# Side-chain recognition between a minibinder and a PD(D/E)XK endonuclease domain

The target was a PD(D/E)XK endonuclease domain-containing protein from Pseudomonadota.

Target sequence: MKFVGKYGEYRVLACLLEQDIEAYPAIKTNQTDFDLTAILASGKVVRIQVKATELNNKSTNNAIDRIDKQYDFLVVVIVGENKAARFFVMTKAEALAAKGNNKQLGTTQQRKKEFQVKDALLPYENKWEKISNA

Starting binder sequence: SAEREKRIRKLTLIIMVYLYALAELAGFAEEGERQSENTESVREAMRDTVNQIISTAERLRKEL

A model of the two together, with the target as the first chain:
Amino acid sequence: MKFVGKYGEYRVLACLLEQDIEAYPAIKTNQTDFDLTAILASGKVVRIQVKATELNNKSTNNAIDRIDKQYDFLVVVIVGENKAARFFVMTKAEALAAKGNNKQLGTTQQRKKEFQVKDALLPYENKWEKISNA
Amino acid sequence: SAEREKRIRKLTLIIMVYLYALAELAGFAEEGERQSENTESVREAMRDTVNQIISTAERLRKEL
């Protein structure tokens, strides 16, 4: 499991660059709240936390933890078996609202005998403009 | 053109990011093999990363 977090960070960084968003890995020696820093065209600096998990056929509970930290955007990365990674861009407020009263933010659900990305995440898929317009 | 050169620099940077990711993933796969662990998930991520490099390199070649 250790690899998926770092992999997700690199994938998100590549996505940000594709969208012409200047971004860098964060220095984590003195903080653990965010993984990437983006510098917007306005000069505004935003903090991005990346949380990556795998979509598999063994569990609907691939939930992510510790999303109440000091960042501006959460990007959830879902890595599927033999499928391209999927990205869900949320403000911190949206992520906390999606989590609701649950202990963790759920990311997957079972439908028609298959595990799939949870419907609650779908509105946020590839919404990189939330970051560029912040 | 200035726009073409900007696209070339962008695509080059994206390839570099993916190569860095691939190097990290290779380290995880090597460690997993040493520990006799199942490395299929990390190798799937490696294959996806290679596919992204190939796709991005094809885009870059078209700009040259």
């Amino acid at each position: 499991m250790k690899f998926v977090g770092k992999y997700g960070e690199y994938r998100v960084l590549a996505c940000l660059l594709e969208q012409d968003i200047e971004a860098y890995p964060a220095i984590k020696t003195n903080q653990t709240d965010f993984d990437l820093t983006a510098i917007l065209a306005s000069g505004k600096v935003v903090r991005i936390q990346v949380k990556a998990t795998e979509l598999n056929n063994k569990s609907t509970n691939n939930a992510i933890d510790r999303i109440d930290k000091q960042y501006d955007f959460l990007v959830v990365v879902i890595v599927g078996e033999n499928k391209a990674a999927r990205f869900f861009v949320m403000t911190k407020a949206e992520a906390l609202a999606a989590k609701g009263n649950n202990k963790q933010l759920g990311t997957t659900q079972q439908r028609k005998k298959e595990f799939q990305v949870k419907d609650a995440l779908l509105p946020y898929e590839n919404k990189w403009e939330k970051i560029s317009n912040a | 053109s200035a726009e073409r050169e900007k696209r070339i620099r962008k695509l080059t940077l994206i390839i570099m990011v993916y190569l860095y990711a691939l190097a990290e993933l290779a380290g995880f796969a090597e460690e997993g093999e040493r520990q006799s662990e199942n490395t299929e998930s990390v190798r799937e991520a490696m294959r996806d990363t290679v596919n992204q490099i190939i796709s991005t390199a094809e885009r870059l070649r078209k700009e040259l």

Every structure and binding outcome described here was predicted by computation, and none was measured.

## Step 1. T49Y

Once T49Y was introduced into its second helix, the binder was predicted to hold the target far more loosely. The threonine had only grazed target Y7, and with tyrosine the complex could not be modelled reliably. The ring may have been too large for the space available. The starting design remained the incumbent.

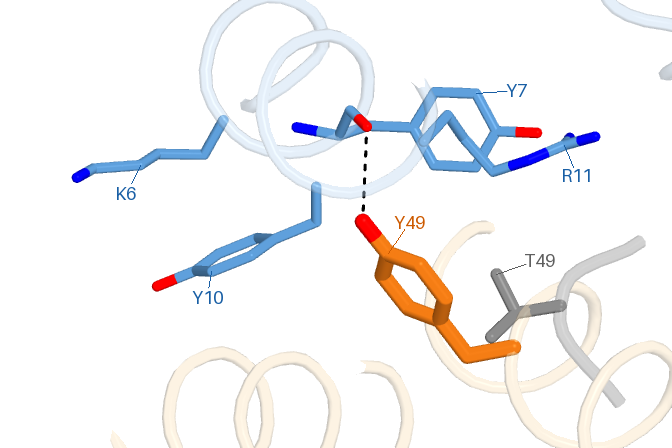
Binder mutation T49Y is shown with the old side chain in gray, the new one in orange, and target K6, Y7, Y10 and R11 in blue. In every panel, a dashed line is a polar contact in that particular model; only those that persist from model to model count as bonds in the text.

## Step 2. A21Y

Predicted affinity following A21Y, in the first helix, turned out far lower. The alanine's methyl group had rested against target Y10, whereas the variant found no convincing binding arrangement. An alanine at an interface often marks a close approach of two helices, which probably left no room for tyrosine.

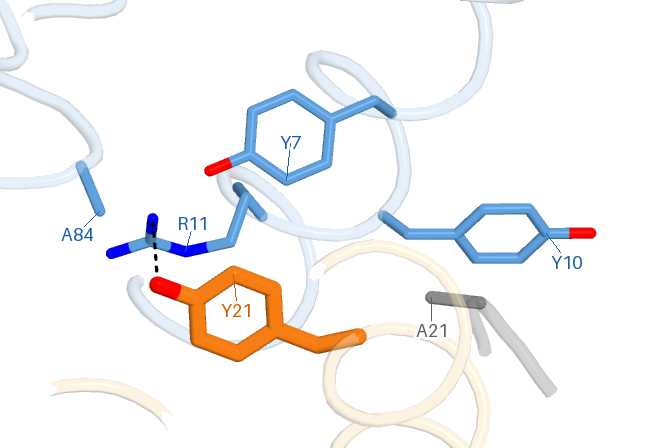
Binder mutation A21Y appears with target Y7, Y10, R11 and A84.

## Step 3. E24R

For E24R, one turn further along, the predicted outcome was a large loss of affinity. The glutamate had also lain against target Y10, and without it the binder's placement became uncertain. Reversed charge or added length could have been responsible, but the contacts did not distinguish the two.

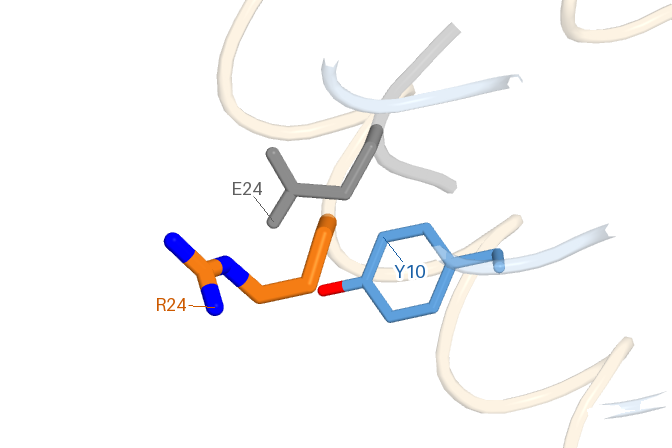
Binder mutation E24R is drawn with target Y10.

## Step 4. Q52L

With Q52L in its second helix, the binder was predicted to grip the target far more tightly. Glutamine had scarcely reached target R11, while leucine settled against it. Arginine carries a hydrocarbon stem beneath its charged tip, and a nonpolar neighbour plausibly suited that stem better than an amide did. This variant became the incumbent.

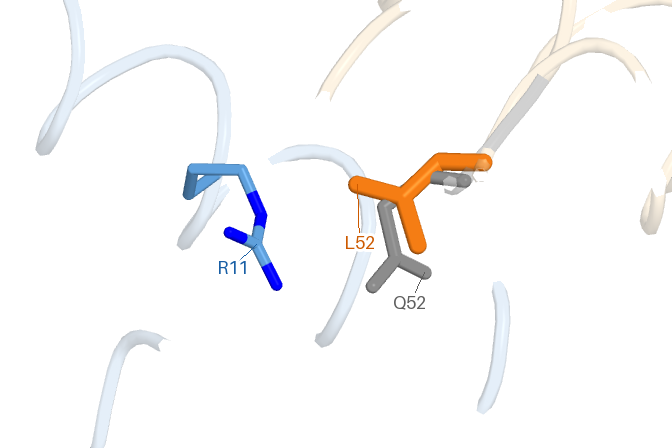
Binder mutation Q52L is shown with target R11.

## Step 5. R59M

Computed affinity after R59M, near the end of the second helix, fell far below the incumbent's. Arginine had formed a salt bridge with target E18, and methionine kept no lasting contact with the target. A long, flexible side chain without the charge was apparently no substitute.

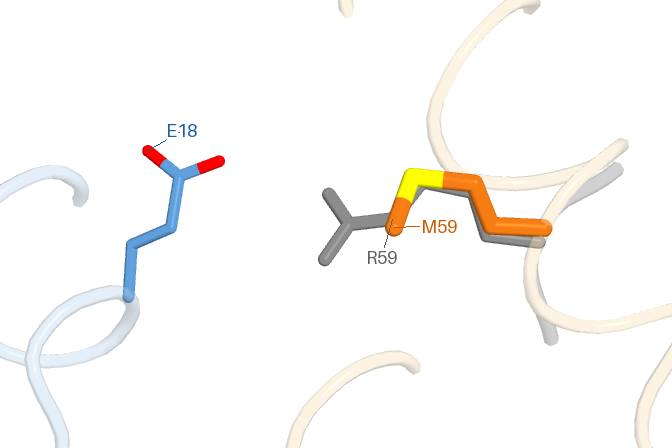
Binder mutation R59M appears with target E18.

## Step 6. T49I

For T49I, the prediction was essentially no change in affinity. Isoleucine turned the threonine's glancing contact with target Y7 into real packing, and binder F28 gained a contact with target K6. The position seemed to accept a compact branched side chain more readily than a ring, but the extra contacts brought no evident benefit and threonine was kept.

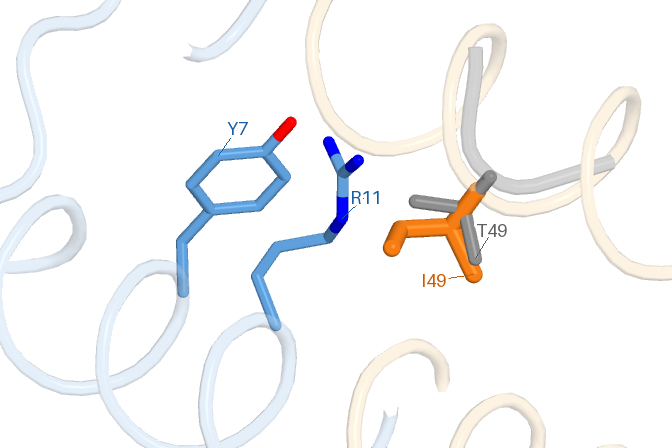
Binder mutation T49I is drawn with target Y7 and R11.

## Step 7. F28E

Once F28E was made in the first helix, the binder was expected to bind much as before. Phenylalanine had covered target M1, K2 and F3, of which glutamate retained only F3. Binder K10 gained packing against target E18, while binder S41 and A45 lost theirs against target F3 and Y7, respectively. The ring's broad coverage appeared dispensable here, but the incumbent stood.

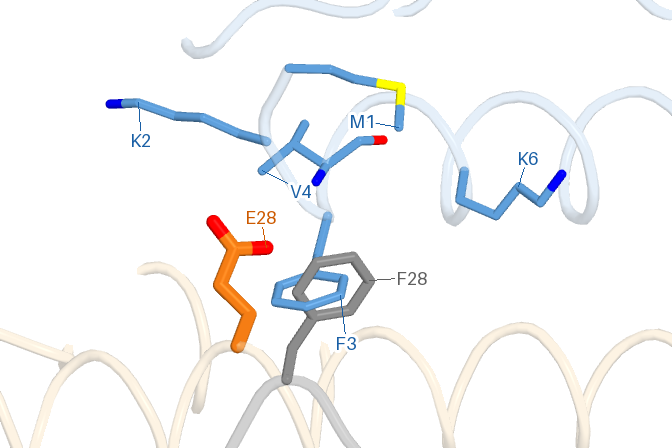
Binder mutation F28E is shown with target M1, K2, F3, V4 and K6.

## Step 8. F28N

Modelled affinity following F28N turned out about the same. Asparagine likewise kept only target F3, and the shifts seen with glutamate recurred. In addition, binder A21 met target Y7 and binder L52 lost its packing against target R11. Gains and losses may have balanced, and the mutation was not carried forward.

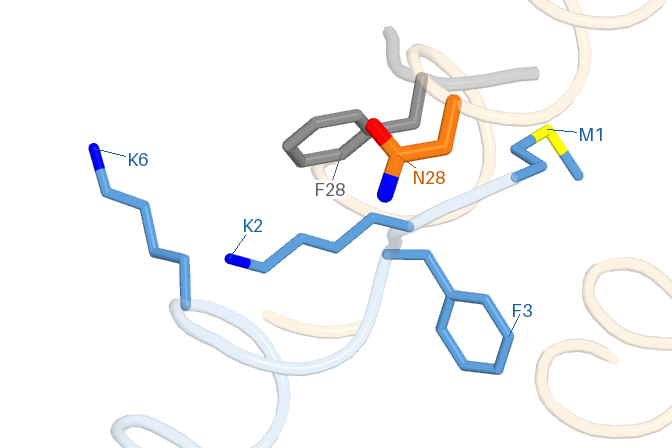
Binder mutation F28N appears with target M1, K2, F3 and K6.

## Step 9. Y18R

The predicted result of Y18R, in the first helix, was a large loss of affinity. The incumbent's tyrosine had leaned on target A14, and the arginine variant yielded no trustworthy complex. A charged group would be a poor cover for that small nonpolar residue, and repulsion from nearby target R11 may have added to the cost.

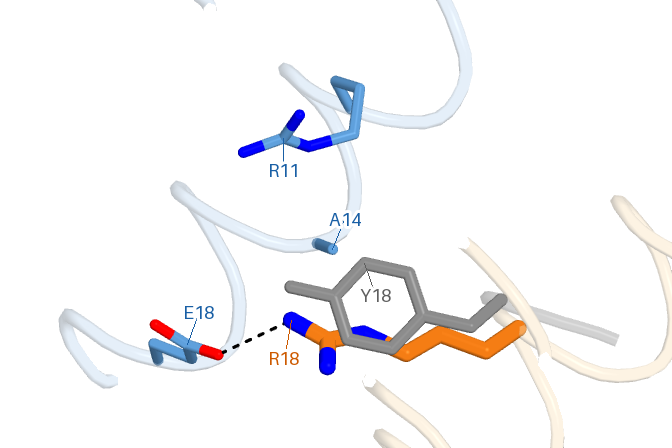
Binder mutation Y18R is drawn with target R11, A14 and E18.

## Step 10. R59V

With R59V in place, the binder was predicted to bind far more loosely. Valine made no persistent target contact, so the salt bridge to target E18 disappeared. Binder K10 also lost its hydrogen bond to the backbone of that glutamate, suggesting that the arginine helped steady this end of the interface.

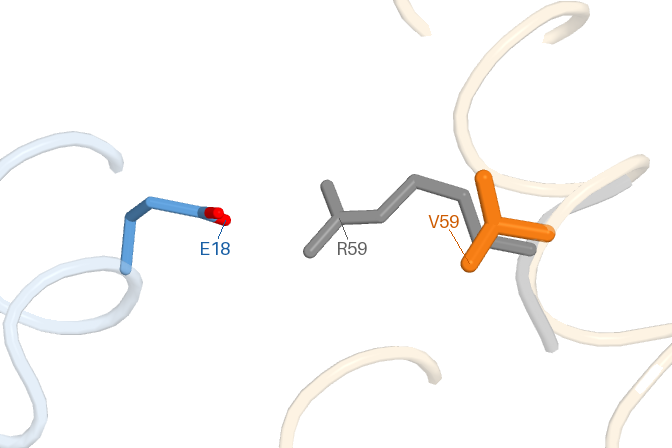
Binder mutation R59V is shown with target E18.

## Step 11. Y20Q

Predicted affinity following Y20Q, in the first helix, proved far higher. Tyrosine and glutamine both lay against target Y10, so the contacts alone did not explain the gain. The slimmer, more flexible glutamine may have fitted more easily beside the target's ring. The new incumbent carried both Q52L and Y20Q.

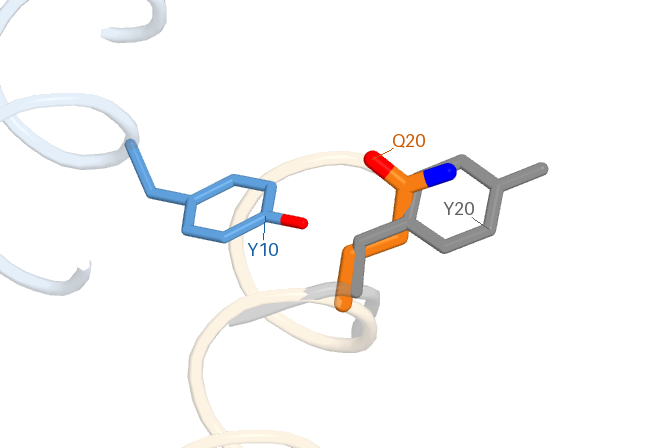
Binder mutation Y20Q appears with target Y10.

## Step 12. F28L

For F28L, the computed outcome was a loss of affinity. Leucine held target F3 but gave up M1 and K2, and binder V17 lost its packing against target A14. Target K83 gained a hydrogen bond from binder S41, along with packing and a salt bridge from binder E44, yet these did not compensate. Since two polar replacements had been tolerated in the previous incumbent, hydrophobicity alone seemed a poor guide to this position.

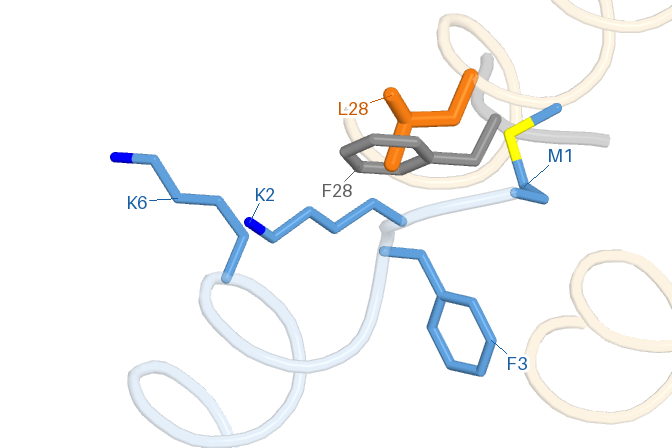
Binder mutation F28L is drawn with target M1, K2, F3 and K6.

## Step 13. F28D

Once F28D was introduced, the modelled binder held the target far more loosely. Aspartate lost target M1 but touched K2 and F3 and hydrogen-bonded to their backbone. Binder D48 gained a salt bridge to target R11, while binder A45 lost its packing against target Y7. Holding a charge so close to the backbone may have cost more in lost hydration than the new bonds repaid, a penalty that the longer glutamate and neutral asparagine could have escaped.

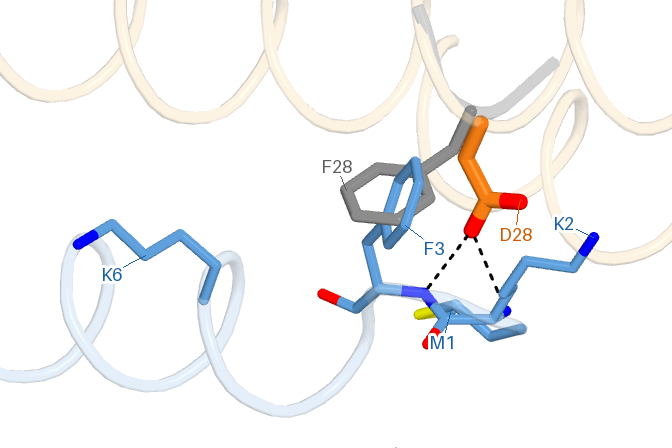
Binder mutation F28D is shown with target M1, K2, F3 and K6.

## Step 14. R59T

Computed affinity after R59T came out far lower. The salt bridge to target E18 was lost again, and no stable contact replaced it. Threonine can form hydrogen bonds, but it is uncharged and was probably too short to reach the carboxylate.

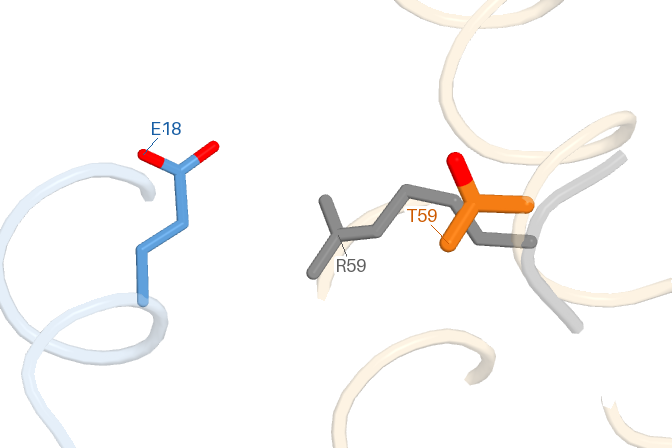
Binder mutation R59T appears with target E18.

## Step 15. R59K

For R59K, the prediction was a loss of affinity, milder than with the uncharged replacements. Lysine preserved the positive charge but did not sustain the bridge to target E18. Charge probably supplied some attraction at a distance, while a firm pairing seemed to need the reach and broad guanidinium group of arginine.

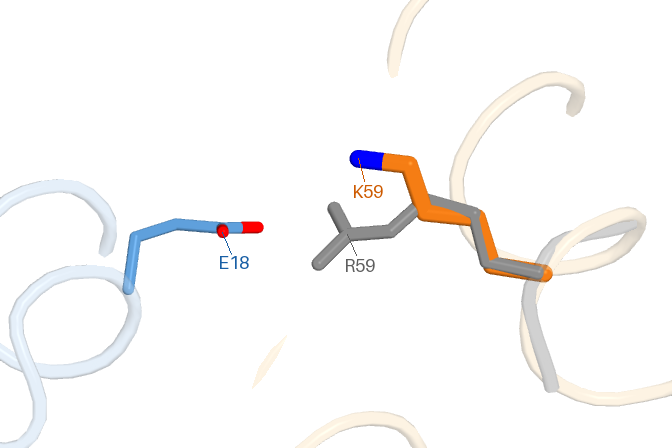
Binder mutation R59K is drawn with target E18.

## Step 16. L25I

With L25I in its first helix, the binder was expected to bind far more weakly. Leucine had nestled against target F3 and Y7, whereas its isomer gave no dependable model of the complex. The two are alike in size and hydrophobicity, so moving the branch next to the backbone probably spoiled the fit against those rings.

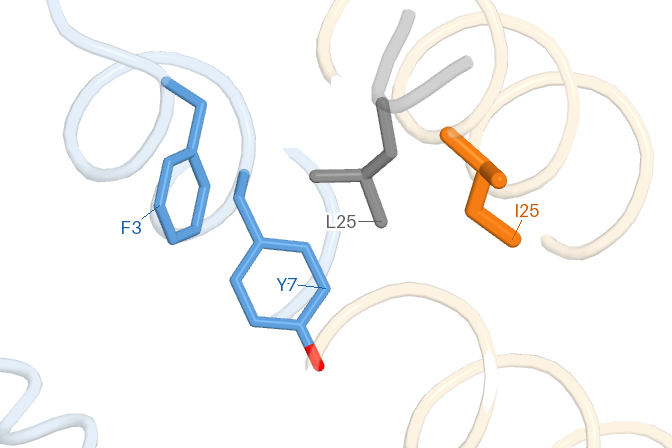
Binder mutation L25I is shown with target F3 and Y7, with the variant superimposed on the earlier design's pose.

## Step 17. I14M

Predicted affinity following I14M, also in the first helix, turned out far lower. Methionine retained the isoleucine's contacts with target L17 and E18. Binder K10 gained a salt bridge to target E18, and binder F28 lost its packing against target M1. These shifts did not readily explain so large a loss, although methionine's flexibility may have made it costlier to hold in place.

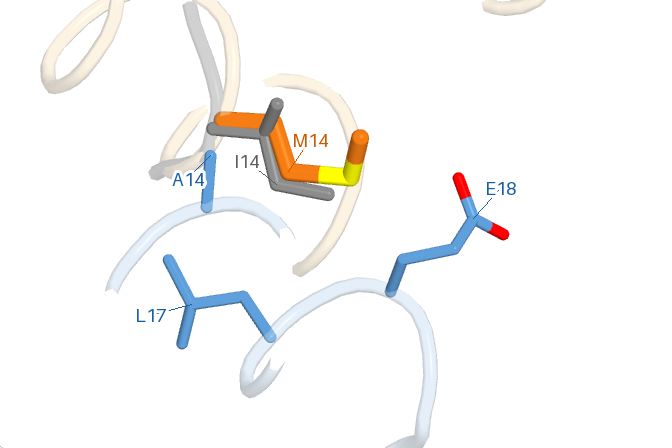
Binder mutation I14M appears with target A14, L17 and E18.

## Step 18. D48A

For D48A, in the second helix, the predicted outcome was a gain of affinity. The aspartate had bonded to target Y7 and R11 in the starting design, but in the incumbent it merely brushed target Y7 and K83. Alanine made similarly faint contact with those two and with target N82.

Binder S41 switched its hydrogen bond from target E54 to K83, binder E44 gained packing and a salt bridge with that lysine, and binder V17 lost its packing against target Y10. Removing a poorly paired charge, together with alanine's preference for helices, may have helped the helix seat itself. The variant became the incumbent.

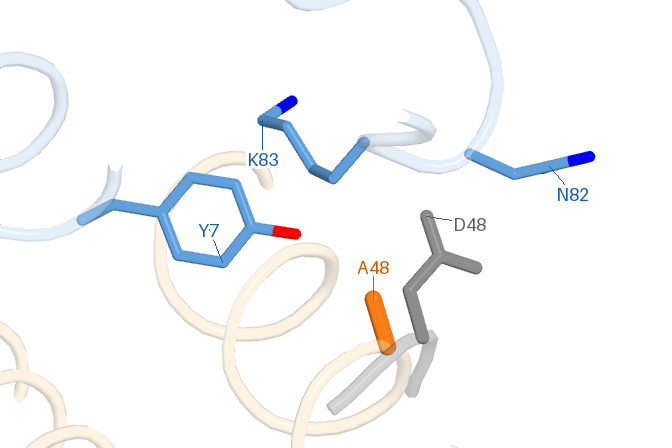
Binder mutation D48A is drawn with target Y7, N82 and K83.

## The final design and what the target favored

The best design combined Y20Q, D48A and Q52L. Its interface was modelled with confidence, and it was predicted to bind far better than the starting design.

Final binder sequence: SAEREKRIRKLTLIIMVYLQALAELAGFAEEGERQSENTESVREAMRATVNLIISTAERLRKEL

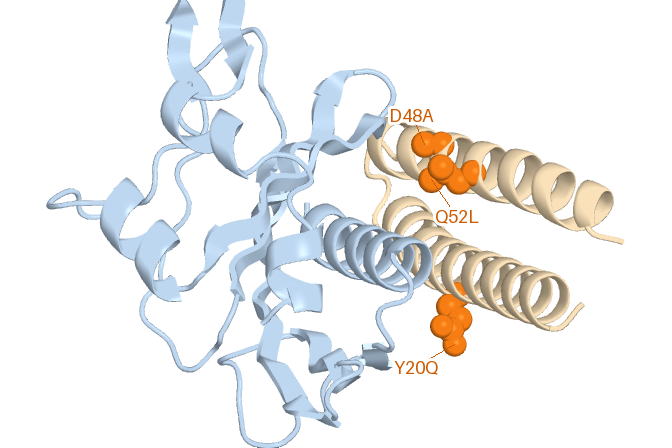
The whole final complex is shown with the target in pale blue, the binder in pale orange, and the side chains that differ from the start as orange spheres.

Along the binder's first helix, the predictions favored closely matched shapes: I14 against target L17 and E18, Y18 over target A14, a small A21 against target Y10, and L25 against target F3 and Y7. Beside target Y10, they also preferred glutamine to tyrosine at binder position 20 and glutamate to arginine at 24. Position 28 accepted phenylalanine, glutamate or asparagine.

On the second helix, the predictions favored leucine at 52 against target R11, alanine over a weakly engaged aspartate at 48, and arginine at 59 to pair with target E18. They argued against tyrosine at binder positions 21 and 49, arginine at 18 and 24, and leucine or aspartate at 28. Even the conservative exchanges I14M, L25I and R59K lowered predicted affinity, so at those positions the exact side chain appeared to matter as well as its chemical class.